A binder for this site has to cover a stretch of β-sheet that mixes aromatic and aliphatic side chains with small hydroxyl groups and acids, while also satisfying the backbone hydrogen bonds of a strand edge. The target is a lipocalin family protein from Echinicola.

Target sequence: MKLLRFTFVLMLVSLMFSCSDTELPMISHSVVGEWEMVGMTYSGTSTVSYGGINFPPTFSEGVASDIDYILTVNESPNTVVGEGSYTVTLKSSYMEHEFDFSVPVDYFMKSGSWEVEGDKFILSKPGESPETATIVKLTADEMVLKVSTDIYQSNDELVSIRYIIEGLISMNRQ

Starting minibinder, 80 residues: QEYSFKLSFKVGDLEVEFEAETKEEMAEVYEKMLEILEEEIKKLAESKDDESKEKAYELFGFYIFMREQYKALKAALKKQ

Predicted starting complex, target first:
């Protein structure tokens, strides 16, 4: 019921989180700060189901460009705000058919509460399920987040789309 | 900052490219694409040979995917 409209926007390669069990490499650096996005890559599949019949998957690879985006991570209270924009170029294939598109992400405000458990960055919003990213790198100057998701999105009883997505978000501390 | 959307696809011998500068124009691009796909699917499905019917089936999956993206775009446009 909830989140389908926002989920669509987020699933277009914004910030999609999923849990991972990677060990935490080091704990000496905080996620708190202002982080400039310097790169984002995405890969995944989407599978349409119509009337219970699965169609061949669509494969997609994405990369961000024209990035002007800051993620601000605060504490006391633990809040996160994303501001700015970037362009995502997706190169996709479905069977023998190819399609490409570039979508500017008019990403004005993303806000929520955060917590860190081990190597996981967990984002919570009221009325939504928590989203988890894996902290792949966290130094004095860099943070790299890995997001993985496997979700179903449906607008009616006949149609659903399964998205299996993995992304890397690279950021530099300001 | 210029808003730019570009969509290209190749289906059989049909190769098209659309551009849009606004979210409203993007919706129009999706509408045109869906119309093109609908017409091609109808043509293939009405053929008597099995190869054309198989291609119609394959293209229907792509059509449904794009239709769901269009519905999501339309919903996003209605948010204030």
């Amino acid at each position: 019921m909830k989140l389908l409209r926002f989920t669509f926007v987020l699933m277009l390669v914004s910030l999609m989180f999923s849990c991972s069990d990677t060990e935490l490499p080091m704990i000496s650096h905080s996620v708190v700060g202002e982080w400039e996005m310097v790169g984002m890559t995405y890969s995944g599949t989407s599978t349409v189901s119509y009337g219970g019949i699965n169609f061949p998957p669509t494969f997609s690879e994405g990369v961000a460009s024209d990035i002007d985006y800051i993620l601000t991570v605060n504490e006391s209270p633990n809040t996160v705000v994303g501001e700015g924009s970037y362009t995502v170029t997706l190169k996709s294939s479905y069977m023998e058919h190819e399609f490409d598109f570039s979508v500017p992400v008019d990403y004005f405000m993303k806000s929520g509460s955060w917590e860190v458990e081990g190597d996981k960055f967990i984002l919570s919003k009221p009325g939504e399920s928590p989203e988890t990213a894996t902290i792949v790198k966290l130094t004095a100057d860099e943070m790299v987040l890995k997001v993985s998701t496997d979700i179903y999105q449906s607008n009616d009883e006949l149609v659903s789309i399964r998205y299996i997505i993995e992304g890397l978000i690279s950021m530099n501390r300001q | 900052q210029e808003y730019s959307f570009k969509l290209s696809f190749k289906v059989g011998d049909l190769e098209v490219e659309f551009e849009a500068e606004t979210k409203e124009e993007m919706a129009e691009v999706y509408e045109k694409m869906l119309e093109i796909l609908e017409e091609e699917i109808k043509k293939l499905a009405e053929s008597k040979d099995d190869e054309s019917k198989e291609k119609a089936y394959e293209l229907f999956g792509f059509y449904i995917f794009m239709r769901e993206q269009y519905k999501a775009l339309k919903a996003a446009l209605k948010k204030q």

In the starting design, the binder's first strand pairs with target Glu98, Asp100 and Ser102, and its second helix lies across the sheet. Nothing here is measured in a lab: the structures and the effect of each substitution all come from computational prediction. Each mutant is compared with the parent sequence, meaning the best design up to that point.

## Mutant 1: F65M

F65M, in the binder's second helix, leaves computed binding about the same. Phe65 rests against target Val48 and Phe99, whereas methionine keeps Val48 and trades Phe99 for Thr58. A flexible hydrophobic chain seems an adequate stand-in for the ring, but it is not carried forward.

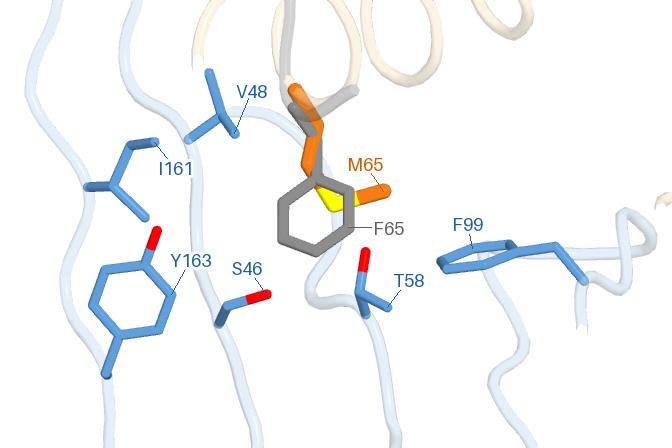
F65M, with the old side chain in gray, the new one in orange and target residues, including Val48, Thr58 and Phe99, in blue. In every panel, a dashed line is a polar contact in that particular model; the description keeps to bonds found in a majority of the models.

## Mutant 2: L59F

With L59F in the same helix, predicted affinity holds steady. Either side chain lies against target His97, so the ring finds no new partner. Binder Leu7 picks up target Phe99 without evident benefit, and the parent sequence keeps Leu59.

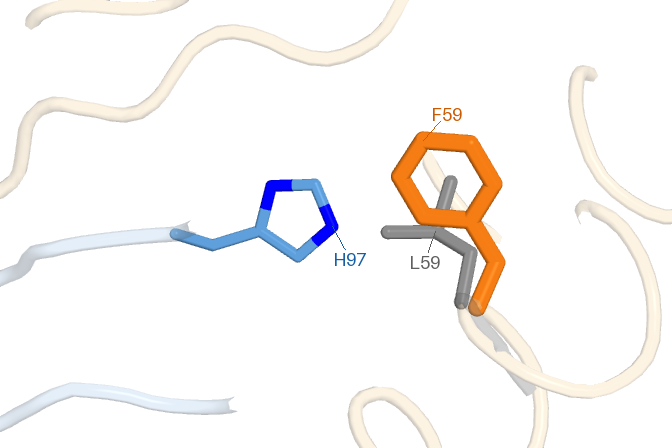
L59F beside target His97.

## Mutant 3: F62S

F62S, also in the second helix, sends computed binding sharply down and is discarded. Phe62 sits against target Tyr94 and Phe99. The mutant cannot be placed reliably on the target, so its contacts are unknown, but a small polar serine probably leaves this aromatic patch uncovered.

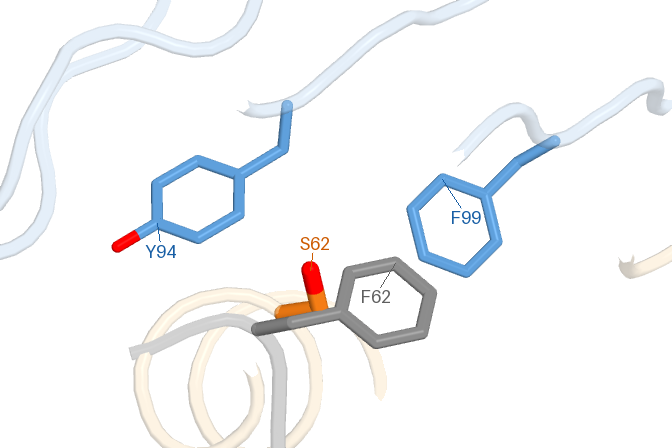
F62S with target Tyr94 and Phe99.

## Mutant 4: F65N

Predicted affinity is essentially unchanged by F65N. Asparagine gives up target Phe99, stays against Val48 and hydrogen bonds to Ser46 and Thr58. The binder shifts, bringing its Leu7, Tyr30 and Met33 onto target Phe99 while its Ile64 leaves target Tyr50 and Val159. These gains and losses may cancel, and Phe65 stays.

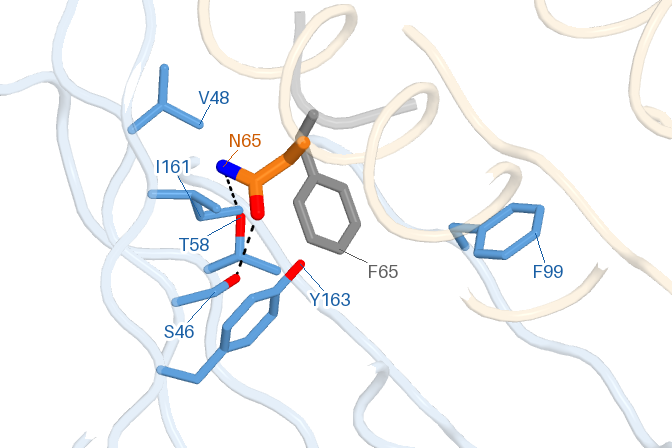
F65N among target Ser46, Val48, Thr58 and Phe99.

## Mutant 5: F5W

On the binder's first strand, F5W makes no appreciable difference to computed binding. Tryptophan retains the contact with target Val103 and extends to Pro104. The added surface appears to be worth little, and the substitution is not kept.

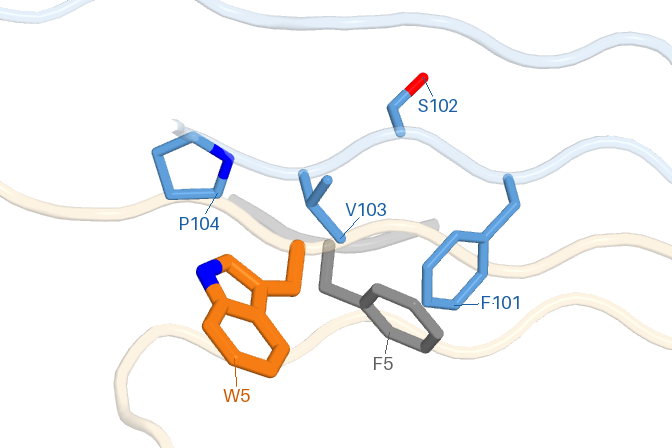
F5W near target Val103 and Pro104.

## Mutant 6: F62W

F62W gives about the same predicted affinity as the parent sequence and is not adopted. The indole keeps target Tyr94 and Phe99 and adds Thr58 and His97. Binder Leu7, Tyr30 and Met33 gain contact with target Phe99 as binder Phe65 loses it. Position 62 apparently has room for a larger ring but no need of one.

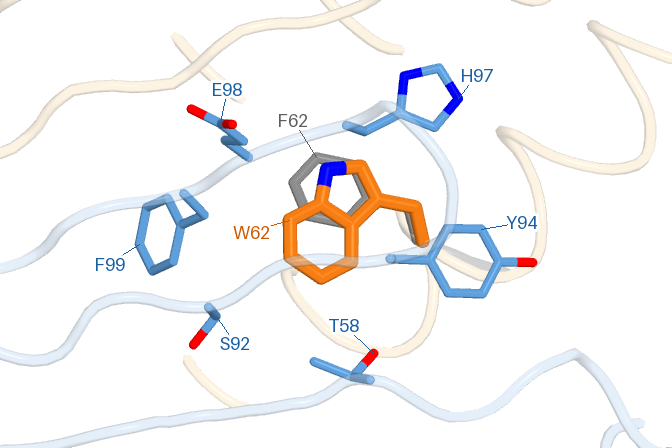
F62W with target Thr58, Tyr94, His97 and Phe99.

## Mutant 7: S8H

Computed binding stays level with S8H, in the first strand. Although the binder shifts, histidine makes the same backbone hydrogen bond to target Asp100 as serine. A main-chain interaction can survive a change of side chain, which may explain the tolerance. Ser8 remains.

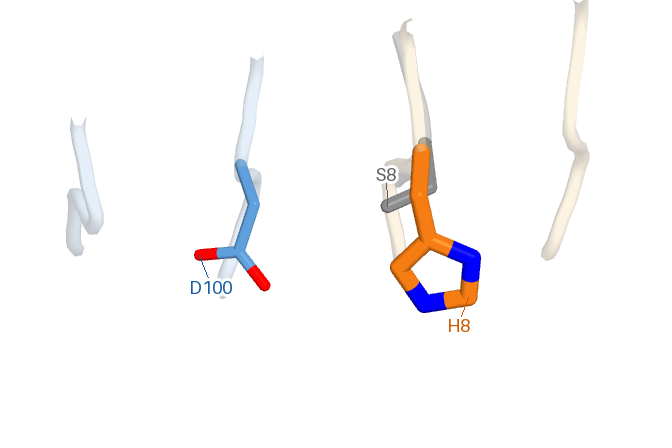
S8H opposite target Asp100.

## Mutant 8: A72V

A72V, late in the second helix, increases predicted affinity. Alanine has no consistent target contact, while valine just grazes Leu3, Leu4 and Thr7 in a target helix. Binder Leu7, Tyr30 and Met33 close onto target Phe99, and binder Phe60, Ile64 and Phe65 lose target Phe55, Tyr50 and Val48, respectively.

The extra nonpolar surface may help, but the contacts do not settle the cause, since the same gains at Phe99 accompany the neutral F65N and F62W. A72V enters the parent sequence.

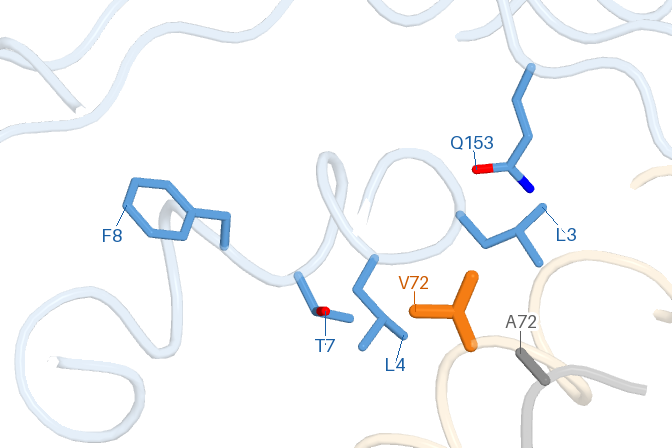
A72V with target Leu3, Leu4 and Thr7.

## Mutant 9: A75G

With A75G, one helical turn further on, computed binding goes down. Neither residue touches the target consistently. The binder moves, regaining the packing lost with A72V, but its Lys10 loses the backbone bond to target Glu98, and its Tyr30 and Met33 leave target Phe99. Glycine favors helices less than alanine does, so a looser helix is a plausible cause. Ala75 is retained.

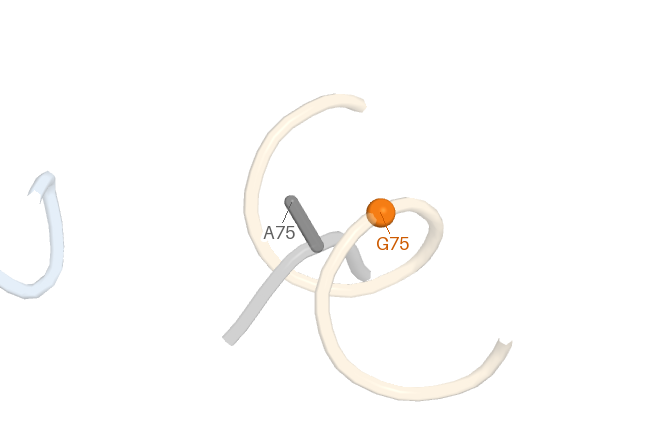
A75G, with the old binder laid onto the new pose and no target residue close enough to draw.

## Mutant 10: K55N

Predicted affinity decreases with K55N, early in the second helix, so Lys55 stays. Neither side chain has a stable target partner here. The pose changes: binder Glu58 loses a hydrogen bond to target His97, and binder Tyr30 and Met33 come off target Phe99, though binder Phe60 and Phe65 gain packing. The effect may be indirect, through asparagine's low helix propensity or the loss of positive charge near target Glu96.

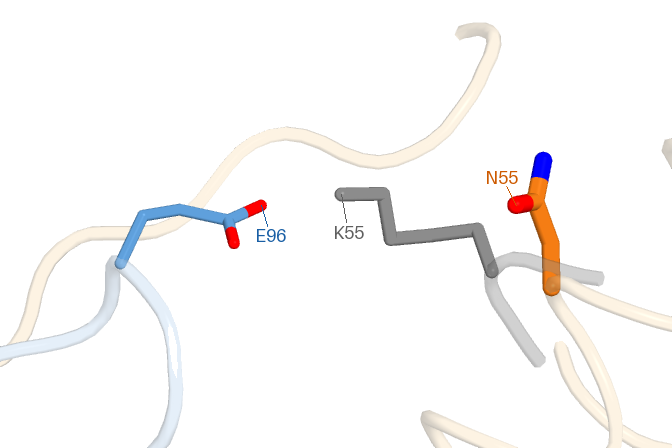
K55N near target Glu96.

## Mutant 11: K6Q

K6Q, in the first strand, has no notable effect on computed binding and is not kept. Glutamine preserves the backbone hydrogen bond to target Ser102. As at binder position 8, the main chain seems to do the work.

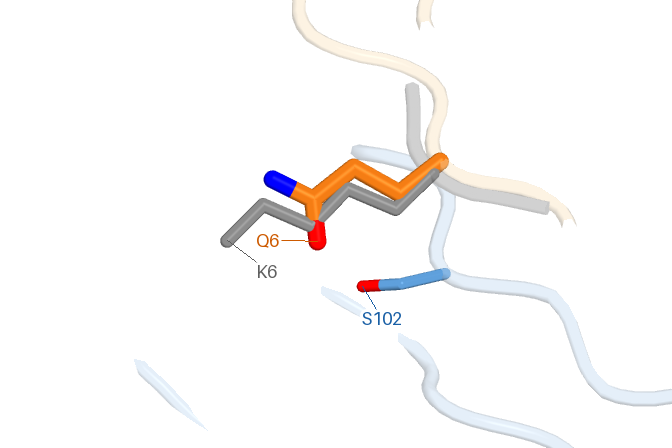
K6Q opposite target Ser102.

## Mutant 12: S4P

For S4P, in the loop before the binder's first strand, computed binding goes up. Serine only brushes target Ser102 and Pro104, whereas proline settles against Pro104. Binder Tyr3 gives up its own contact with that residue, and binder Phe62 gains target Glu98. Proline offers a nonpolar ring and restricts the backbone, and either property could steady this end of the strand. The parent sequence becomes S4P/A72V.

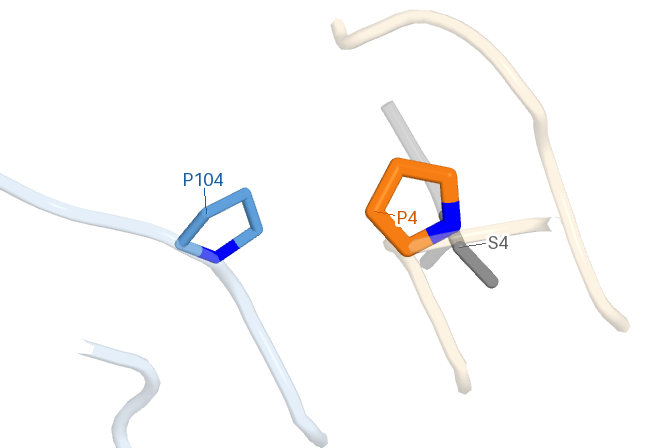
S4P beside target Pro104.

## Mutant 13: F62L

F62L leaves predicted affinity about where it is, and Phe62 stays. Leucine holds target Tyr94 and His97 but loses Glu98 and Phe99. Binder Phe60 regains target Phe55, and binder Phe65 exchanges target Ser92 for Val48 and Ile161. Taken with serine and tryptophan, this suggests that position 62 needs hydrophobic bulk, which need not be aromatic.

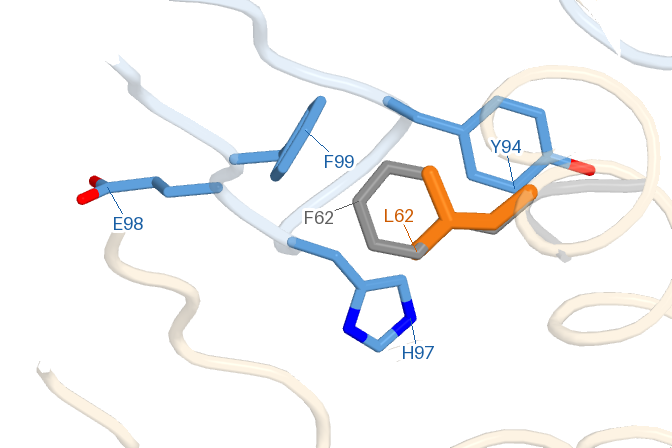
F62L with target Tyr94, His97, Glu98 and Phe99.

## Mutant 14: Q69K

Q69K, in the second helix, decreases predicted affinity steeply. In the parent sequence Gln69 lies against target Phe101, but lysine finds no lasting contact. Binder Glu58 also loses its hydrogen bond to target His97, and binder Phe62 leaves target Glu98. A likely reason is the cost of placing an unpaired charge in largely nonpolar surroundings that accept a neutral amide. The substitution is dropped.

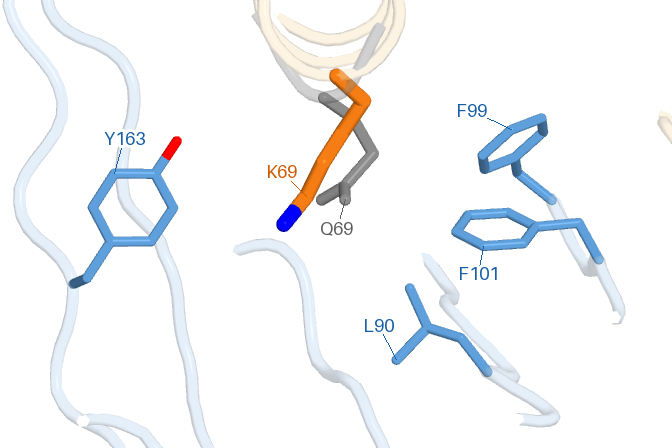
Q69K among target Leu90, Phe99, Phe101 and Tyr163.

## Mutant 15: F65W

With F65W, computed binding goes up. Phe65 in this parent sequence touches target Thr58 and Ser92. Tryptophan keeps both, adds Val48 and Phe99, and hydrogen bonds to Ser46. Binder Gln69 also forms a hydrogen bond to target Tyr163, and binder Val72 comes to rest on target Thr7.

The indole may succeed by combining broad packing with a hydrogen bond donor, where methionine and asparagine each supply only part of that, although those two are tested in a different parent sequence. F65W is carried forward.

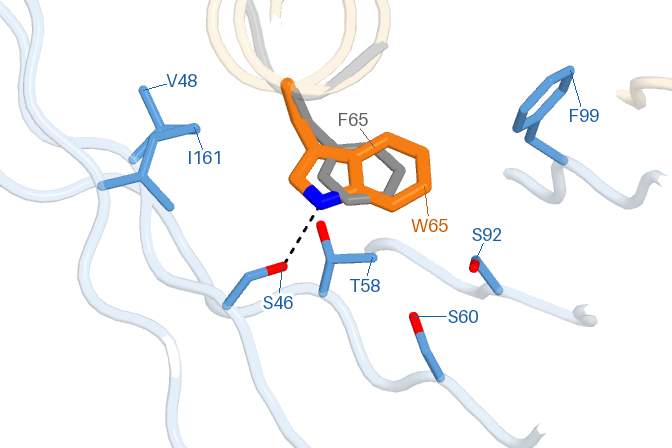
F65W with target Ser46, Val48, Thr58, Ser92 and Phe99.

## Mutant 16: Y57F

Y57F, in the second helix, is neutral for predicted affinity. The ring stays against target Phe55 and also meets Ile53 in the same loop. The hydroxyl therefore looks dispensable, but the parent sequence keeps Tyr57.

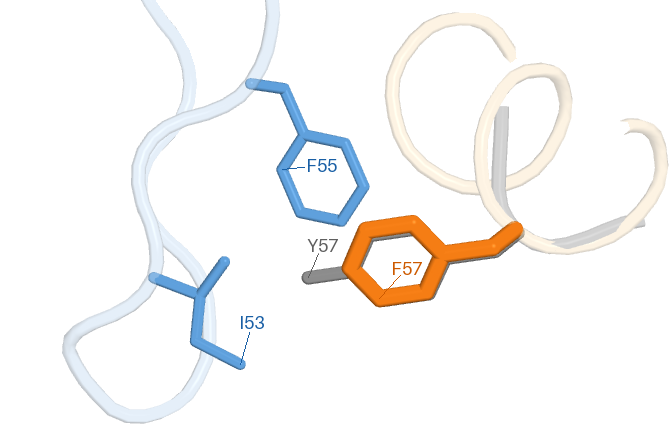
Y57F beside target Ile53 and Phe55.

## Mutant 17: K55R

Computed binding barely moves with K55R, which is not adopted. Lys55 now forms a salt bridge with target Glu96. Arginine does not maintain it, and binder Val11 loses target His97. That particular bridge seems unnecessary; unlike asparagine, arginine preserves both positive charge and good helix propensity.

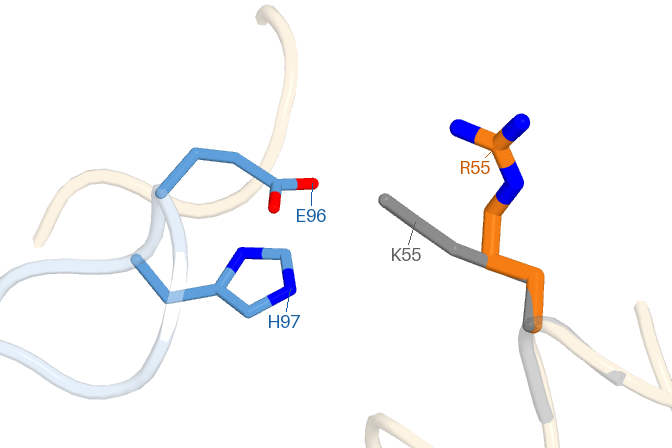
K55R near target Glu96 and His97.

## The resulting design and what the target wants

The best design is S4P/F65W/A72V. Its predicted affinity is far higher than that of the starting design, and its interface is modelled with confidence.

Final sequence: QEYPFKLSFKVGDLEVEFEAETKEEMAEVYEKMLEILEEEIKKLAESKDDESKEKAYELFGFYIWMREQYKVLKAALKKQ

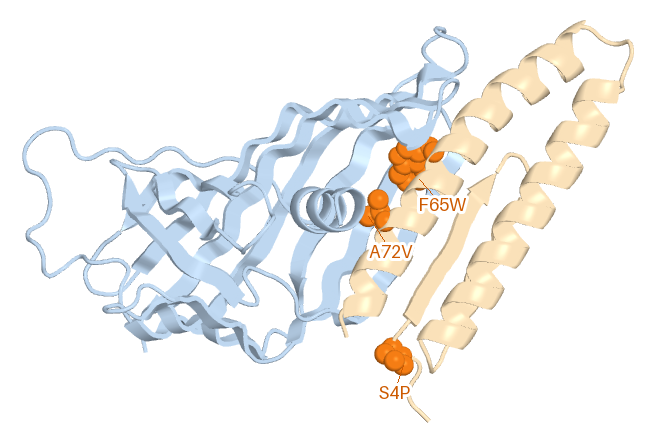
The whole final complex, with the target in pale blue, the binder in pale orange and the side chains of S4P/F65W/A72V as orange spheres.

The predictions favor a binder that pairs with the target's strand edge and covers the adjoining sheet with a helix. Binder positions 6, 8 and 10 supply backbone hydrogen bonds, and the side-chain changes tried at 6 and 8 matter little. Proline is preferred at position 4, against target Pro104. Target Phe99 is a hub, contacted by binder Leu7, Phe9, Tyr30, Met33, Phe62, Trp65 and Met66.

On the binder's helix, the predictions favor a large hydrophobic residue at 62, whether phenylalanine, leucine or tryptophan. They prefer tryptophan at 65, which both packs on the sheet and bonds to target Ser46, along with neutral glutamine at 69 and valine over alanine at 72. They disfavor serine at 62 and lysine at 69 most strongly. Asparagine at 55 and glycine at 75 are also best avoided, which suggests that even positions with little direct contact need residues suited to a helix.